Designing a minibinder against a bacterial thioredoxin domain-containing protein

The binder covers a surface made up of one target helix, the loop leading into it, and a neighbouring segment from later in the chain. This surface mixes tyrosines and a methionine with polar and charged side chains. The target is a bacterial thioredoxin domain-containing protein, possibly represented here by a single domain, and the binder is an 88-residue minibinder. All structures and binding outcomes described here come from computation, and none is measured.

Target sequence: MVRIDFFTKKDAEYSDYMRYIITNTLQEYGGEVTLNQIPENKATEEEISRYGIEVYPTIIVSGDNMDGFEKLEGMTRKADLINVMSMYDKK

Starting binder sequence: SENEELELRAGINFFSNEQSPKAFAKIKSKEELISLFKKRYDKIVSKFPEFESDLKEFMDKFIKILEENPVTIIYDPEDKTLEIIIKN

Predicted starting complex, target first:
Amino acid sequence: MVRIDFFTKKDAEYSDYMRYIITNTLQEYGGEVTLNQIPENKATEEEISRYGIEVYPTIIVSGDNMDGFEKLEGMTRKADLINVMSMYDKK
Amino acid sequence: SENEELELRAGINFFSNEQSPKAFAKIKSKEELISLFKKRYDKIVSKFPEFESDLKEFMDKFIKILEENPVTIIYDPEDKTLEIIIKN
């Protein structure tokens, strides 16, 4: 199952656009996806350190049965998000 | 619908970004509003040309929502806030 952790910051430029991109992508994606939206004030120090969160917004894509993750910082193309999601979609 | 509401909010925030709220205070029609957003779209595409396909899809959906619905523009010059309301 694909996991998306979406790290946002209040008033960060492009966060609303990237939220639109994620939501739009999930509507057309055929697999199961877990979406966690994590505003900066709710992010734990462990999460920030684990993923190296430095830029907002940031999308972390991972899979339940896979090691590692992919980090997509700032504005991200829909096609790139879909491609990364497919790499972590193992059943 | 929730999807139209999300697209509208995202479009308003994205295409009004970096604009003076005063530019919106002079708008008297939906057509003038759309023209202003299209000018911002052109600037944003110039800045991010690799995103043109995604941005065009987003812009087309956003404009369709604005054209299909009554729109009220509320600008508060004291608070420098802009609110765009769609009524069914």

In the starting model, the binder's first helix runs along the target helix, from target Gln27 past Tyr20 and Asp16 to the Glu13 loop. Its fourth helix meets target Tyr17, Tyr20 and the segment from Met75 to Lys78. Every swap is made in the binder, and each variant is compared with the reference, meaning the best design up to that point.

(1) The p.Ala10Asn variant is predicted to bind more weakly than the reference. Binder Ala10, in the first helix, rests against target Asp16. With asparagine there, the model cannot place the binder with confidence, so no new contacts can be described. A larger, polar side chain may fit poorly where the two helices come close. The starting design remains the reference.

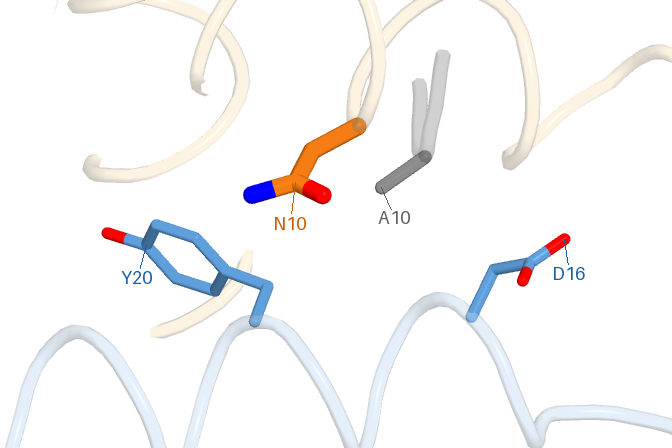
The p.Ala10Asn swap beside target Asp16 and Tyr20, with the old side chain in gray, the new one in orange and target residues in blue. These views use one predicted model apiece and draw its polar contacts as dashes; the text goes by what most predictions agree on, which may be fewer bonds.

(2) The binder with p.Asn17Phe/p.Phe58Glu is a weaker predicted hit than the reference. Binder Asn17, in the loop after the first helix, hydrogen-bonds to target Glu13, while binder Phe58, in the fourth helix, lies against target Tyr17 and Tyr20. The variant has no reliable bound arrangement. Putting a carboxylate against two aromatic rings is a plausible cost, but the lost hydrogen bond could also matter. Neither swap is kept.

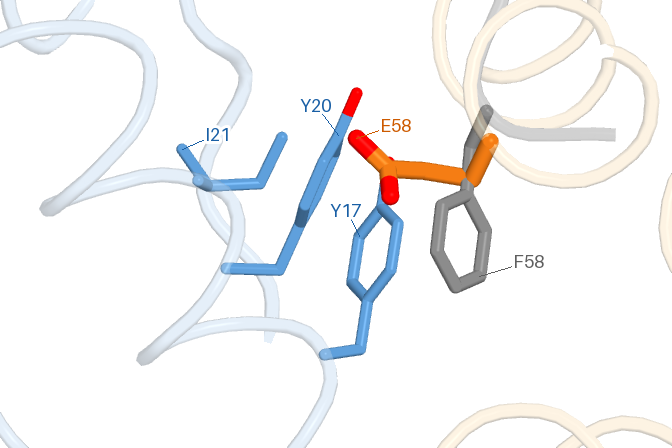
The p.Phe58Glu swap near target Tyr17, Tyr20 and Ile21, with the variant superposed on the earlier design's pose.

(3) With p.Glu18Thr, the predicted affinity stays about where it was. Binder Glu18, a loop residue, sits close to the like charge of target Glu13, whereas threonine makes no lasting contact with the target. The apparent repulsion probably costs little, perhaps because a flexible loop side chain can turn toward water. Glu18 is retained.

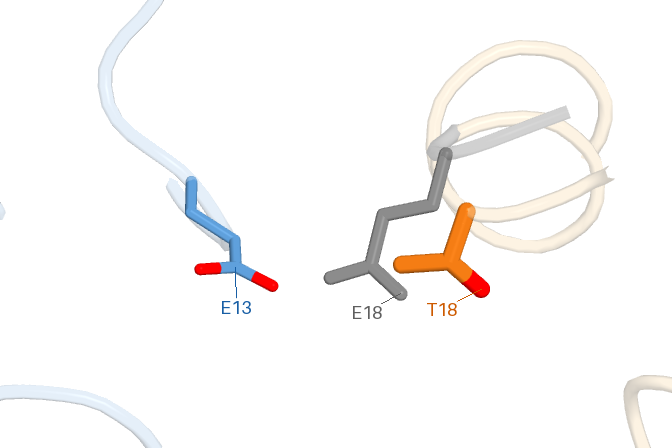
The p.Glu18Thr swap near target Glu13.

(4) Predicted binding of the p.Asn3Leu variant is improved. Near the start of the first helix, binder Asn3 offers a hydrogen bond to target Gln27. Leucine instead lies across target Tyr20, Thr23, Asn24 and Gln27. Elsewhere, binder Arg9 settles against target Asp16, near the like charge of target Arg19, and binder Glu57 loses its salt bridge with target Lys78. Broad nonpolar packing along the target helix appears to be worth more than one exposed hydrogen bond. This variant becomes the reference.

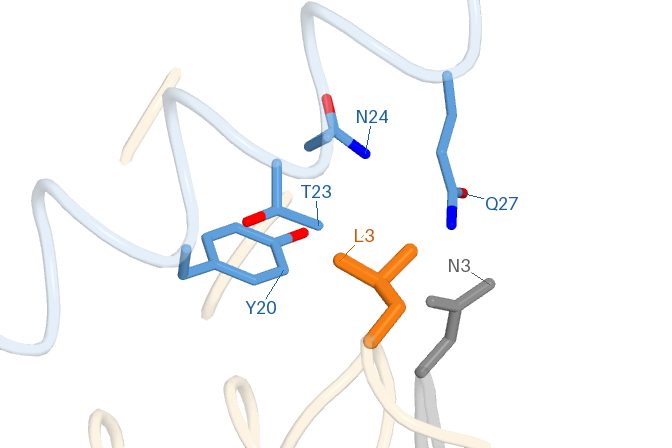
The p.Asn3Leu swap with target Tyr20, Thr23, Asn24 and Gln27.

(5) Introduced together, p.Ala10Gly/p.Asn17Arg compromise the predicted affinity. Glycine at binder position 10 only grazes target Asp16, against which alanine packs. Arginine at position 17 gives up the hydrogen bond to target Glu13, although it lies against that residue and bonds to the backbone of target Asp11. Binder Phe14 and Phe51 gain contact with target Tyr17, and binder Asp54 with target Ile21, but binder Leu3 leaves target Tyr20 and Asn24, and binder Arg9 stops packing against target Asp16. Glycine may loosen the first helix, though its effect cannot be separated from that of arginine. Both are dropped.

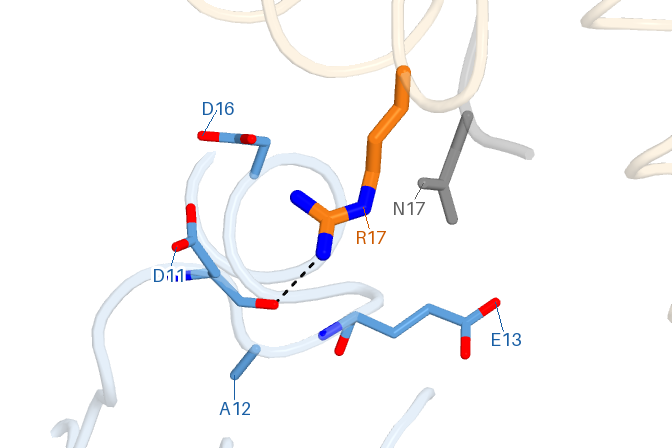
The p.Asn17Arg swap beside target Asp11, Ala12, Glu13 and Asp16.

(6) Against the target, the p.Arg9Glu variant is predicted to perform on par with the reference. Binder Arg9, in the first helix, packs against target Asp16 and forms a salt bridge with it, but is also near target Arg19. Glutamate loses the bridge and brings a like charge close to Asp16, while binder Phe14 gains contact with target Tyr17. With target charges of both signs nearby, attraction and repulsion may roughly cancel for either residue. Arg9 stays.

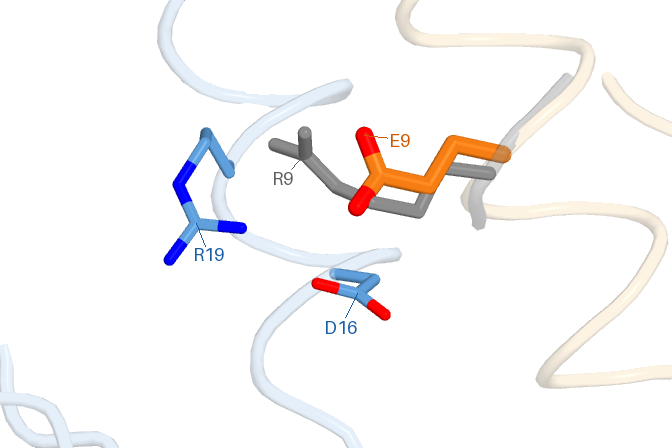
The p.Arg9Glu swap near target Asp16 and Arg19.

(7) The p.Pro70Ser variant and the reference are predicted to bind about equally. Position 70 lies in a binder loop, and neither proline nor serine makes a persistent contact with the target. The result is consistent with a site outside the interface, and the swap is not adopted.

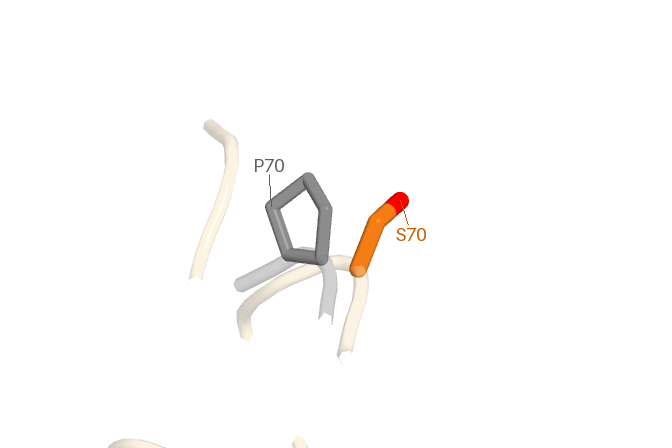
The p.Pro70Ser swap, with no target residue close enough to be drawn.

(8) The binder with p.Phe51His/p.Phe58Leu is a stronger predicted hit than the reference. Both positions are in the fourth helix, and both keep their partners: His51 lies against target Met75, Thr76 and Arg77, and Leu58 against target Tyr17 and Tyr20. Binder Phe14 gains target Tyr17 and binder Asp54 gains target Ile21, while binder Ala10 loses its packing and binder Asn13 its hydrogen bond with target Asp16. The smaller side chains may let the helix seat better, with histidine offering a more polar ring to a partly polar segment. Neither swap can be credited alone, and the pair enters the reference.

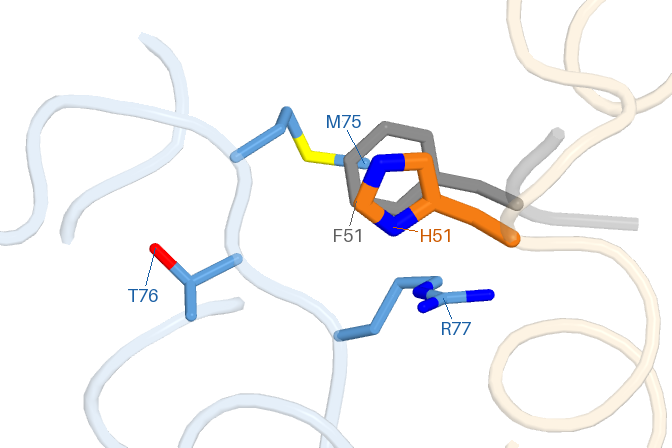
The p.Phe51His swap with target Met75, Thr76 and Arg77.

(9) With p.Asp54Tyr, the predicted affinity falls sharply. Binder Asp54, in the fourth helix, touches target Ile21 and Lys78 and hydrogen-bonds to the Lys78 backbone. The tyrosine variant yields no dependable model of the complex. A short carboxylate is well suited to accepting a backbone hydrogen bond, and a bulky ring probably cannot reproduce that geometry in the space available. Asp54 is retained.

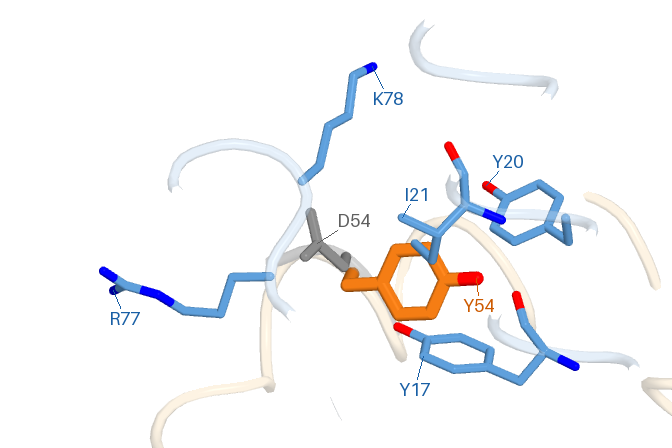
The p.Asp54Tyr swap among target Tyr17, Tyr20, Ile21, Arg77 and Lys78, with the variant superposed on the earlier design's pose.

(10) Predicted binding of the p.Asn17Phe/p.Ile44Met variant is impaired. In the current reference, neither binder Asn17 nor binder Ile44, in the third helix, holds a steady contact with the target. Phenylalanine comes to rest on target Glu13, methionine just brushes target Tyr14, and binder Leu3 loses target Asn24. An acidic side chain is probably an unrewarding partner for the new ring, but the methionine could equally be responsible. The reference is unchanged.

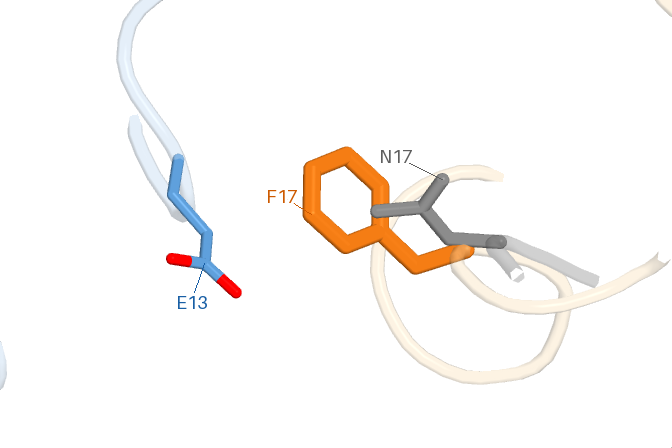
The p.Asn17Phe swap beside target Glu13.

(11) Introduced into the binder, p.Phe14Gly severely compromises the predicted affinity. Binder Phe14, in the first helix, packs against target Tyr14, Tyr17 and Met75, a cluster of aromatic and nonpolar groups that suits a phenyl ring. With glycine, the model finds no convincing placement for the binder. Removing the ring probably leaves a gap in the interface, and glycine may also destabilize the helix. Phe14 stays.

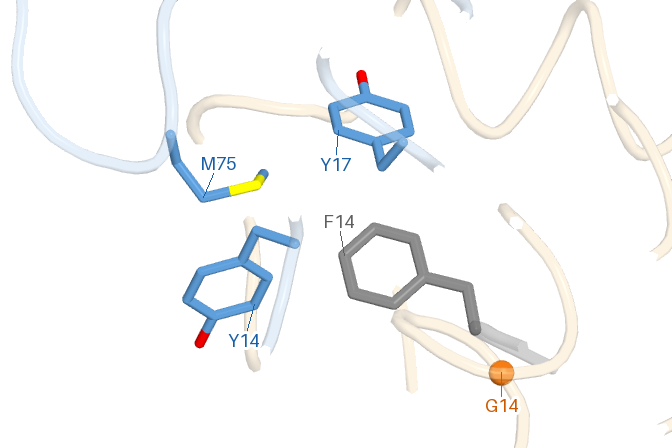
The p.Phe14Gly swap with target Tyr14, Tyr17 and Met75, with the variant superposed on the earlier design's pose.

(12) Against the target, the p.Phe15Leu variant is predicted to perform better than the reference. Neither side chain at this first-helix position touches the target consistently, so direct contacts do not explain the gain. Nearby, binder Ala10 now meets target Tyr17, and binder Asn13 packs against target Tyr14 and hydrogen-bonds to the backbone of target Tyr17. Binder Leu3 loses its packing with target Tyr20, Asn24 and Gln27. Altered packing within the binder may shift how the helix is presented. The swap is carried forward.

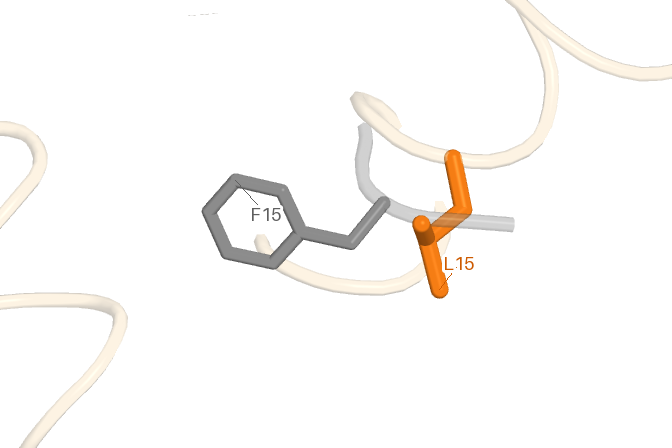
The p.Phe15Leu swap, with no target residue near enough to be drawn.

(13) The p.Asn17Phe/p.Phe48Met variant is predicted to bind more tightly than the reference. Binder Asn17 touches only target Tyr14, whereas Phe17 reaches target Tyr14, Tyr17 and Met75. In the loop before the fourth helix, binder Phe48 contacts target Tyr14 and Met75, and Met48 keeps only Met75. Binder Asn13 gains a hydrogen bond to the target Glu13 backbone, and binder Leu55 gains target Met75. Binder Asn13 and Phe14 lose their packing with target Tyr14, and binder Ala10 loses target Tyr17. Phe17 also appears in variants 2 and 10, both predicted to be weaker, so its value may depend on context. Here the flexible methionine, or the earlier change at position 15, may let the ring reach the nonpolar cluster. Both swaps join the reference.

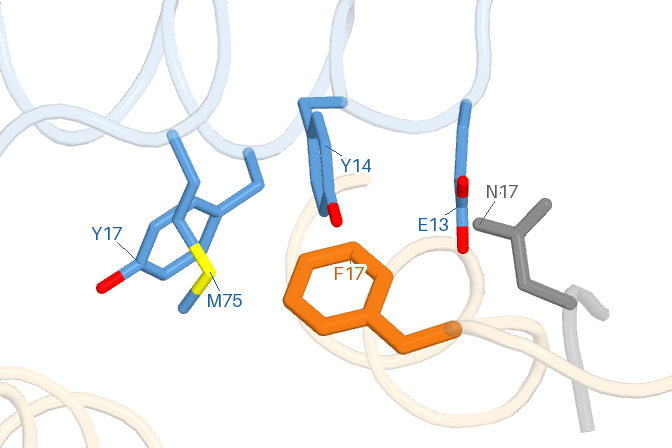
The p.Asn17Phe swap with target Glu13, Tyr14, Tyr17 and Met75.

(14) The binder with p.Ala10Ile/p.Glu50Lys is a much weaker predicted hit than the reference. Binder Ala10 now lies against target Tyr20, and isoleucine adds contact with target Asp16. In the fourth helix, binder Glu50 packs against target Arg77, which lysine hardly reaches. Binder Met48 gains target Tyr14, but binder Arg9 stops packing against target Asp16, and binder Asn13 loses its hydrogen bonds to the backbone of target Glu13 and Asp16. The branched isoleucine may wedge the helices apart, and lysine is a poor charge match for arginine. Their shares of the loss are unknown, and both are dropped.

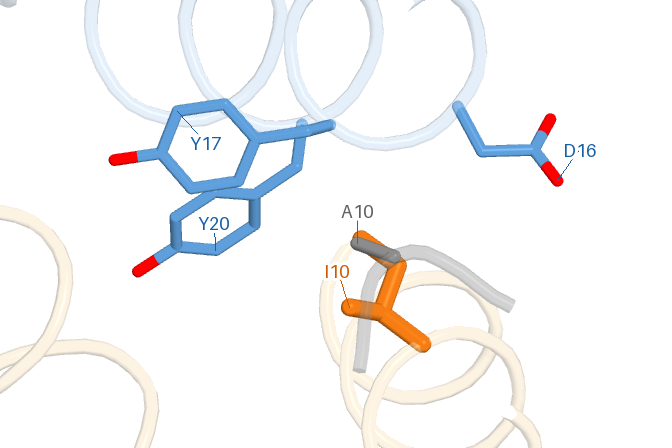
The p.Ala10Ile swap beside target Asp16, Tyr17 and Tyr20.

(15) With p.Ala10Phe/p.Asp54Lys, the predicted affinity falls steeply. In the reference, binder Ala10 touches target Tyr20, and binder Asp54 touches target Ile21 and bonds to the target Lys78 backbone. The variant cannot be positioned with any certainty. Phenylalanine may be too large for position 10, while a lysine side chain cannot accept a hydrogen bond and would add positive charge near target Arg77 and Lys78. Either could account for the result, and neither is kept.

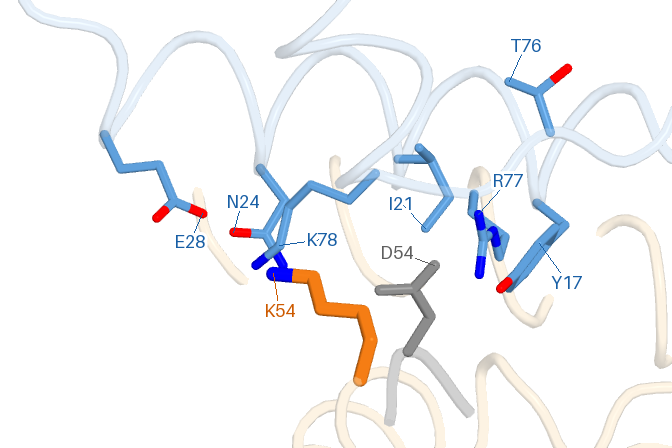
The p.Asp54Lys swap near target Ile21, Arg77 and Lys78, with the variant superposed on the earlier design's pose.

(16) Predicted binding of the p.His51Glu variant is greatly impaired. Histidine and glutamate at this fourth-helix position both pack against target Met75 and Arg77, so the contacts alone do not explain the loss. Phenylalanine and histidine both offer a flat, largely uncharged ring, whereas a carboxylate may be costly to shield from water beside methionine, even with an arginine close by. His51 is retained.

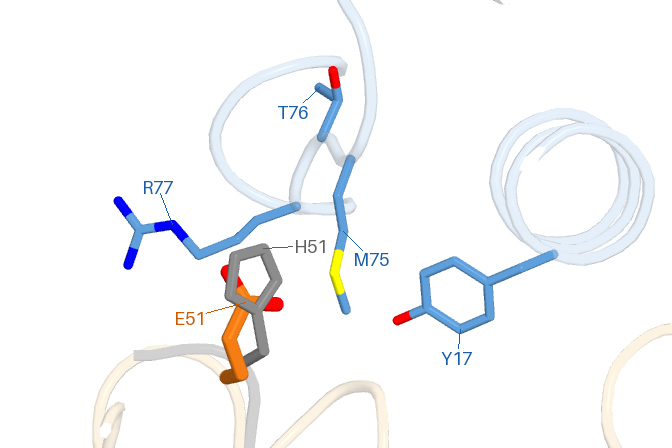
The p.His51Glu swap with target Tyr17, Met75, Thr76 and Arg77.

(17) Introduced into the binder, p.Leu3Glu compromises the predicted affinity. By this stage binder Leu3 only skims target Thr23 and Gln27, and glutamate skims Gln27 alone. So small a change in contacts explains little, although the result agrees with variant 4 in favoring a nonpolar residue over a polar one here. Leu3 stays.

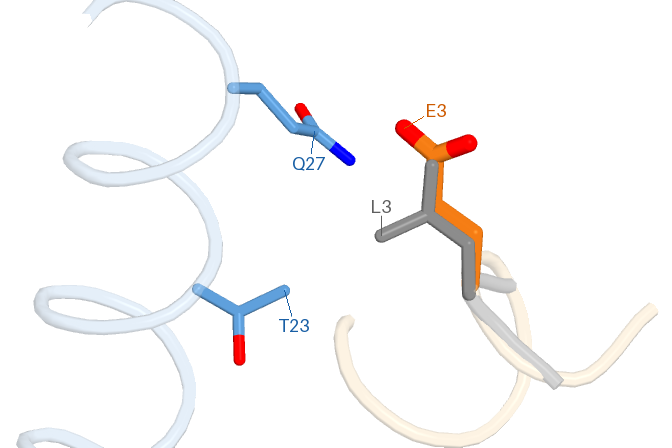
The p.Leu3Glu swap near target Thr23 and Gln27.

The best design overall is variant 13, which carries p.Asn3Leu/p.Phe15Leu/p.Asn17Phe/p.Phe48Met/p.Phe51His/p.Phe58Leu. It is predicted to bind far better than the starting design, and its interface is modelled with confidence.

Final binder sequence: SELEELELRAGINFLSFEQSPKAFAKIKSKEELISLFKKRYDKIVSKMPEHESDLKELMDKFIKILEENPVTIIYDPEDKTLEIIIKN

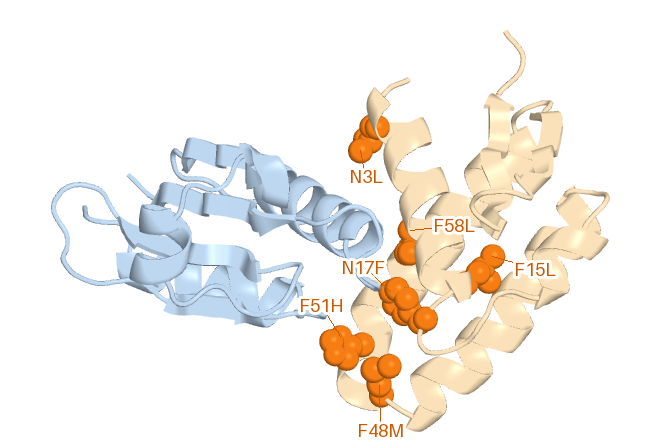
The whole final complex, with the target in pale blue, the binder in pale orange and the side chains that differ from the start as orange spheres.

Against this target, the predictions favor nonpolar cover for two neighbouring patches. Target Tyr14, Tyr17 and Met75 take binder Phe17, supported by Met48 and Leu55, with Phe17 favored only alongside Leu15 and Met48. Target Tyr20 is surrounded by binder Leu6, Glu7, Ala10, Leu58 and Lys61. The predictions also favor keeping Phe14, a leucine at position 3, and a ring such as histidine at position 51 against target Met75 and Arg77.

The favored polar anchors are short side chains that reach the target backbone: binder Asp54 at target Lys78, and binder Asn13, itself never varied, at target Glu13, Asp16 and Tyr17. At the rim, binder Glu50 rests on target Arg77, and binder Glu57 pairs with target Asn24 and Lys78. The swaps tried at binder positions 9, 18 and 70 make little predicted difference. The predictions argue against glycine at position 14, glutamate at 3 or 51, bulk at 54 and replacing Ala10, although only the asparagine swap tests that last position alone. Glutamate at 58 and lysine at 50 or 54 are also suspect, but are seen only alongside other swaps.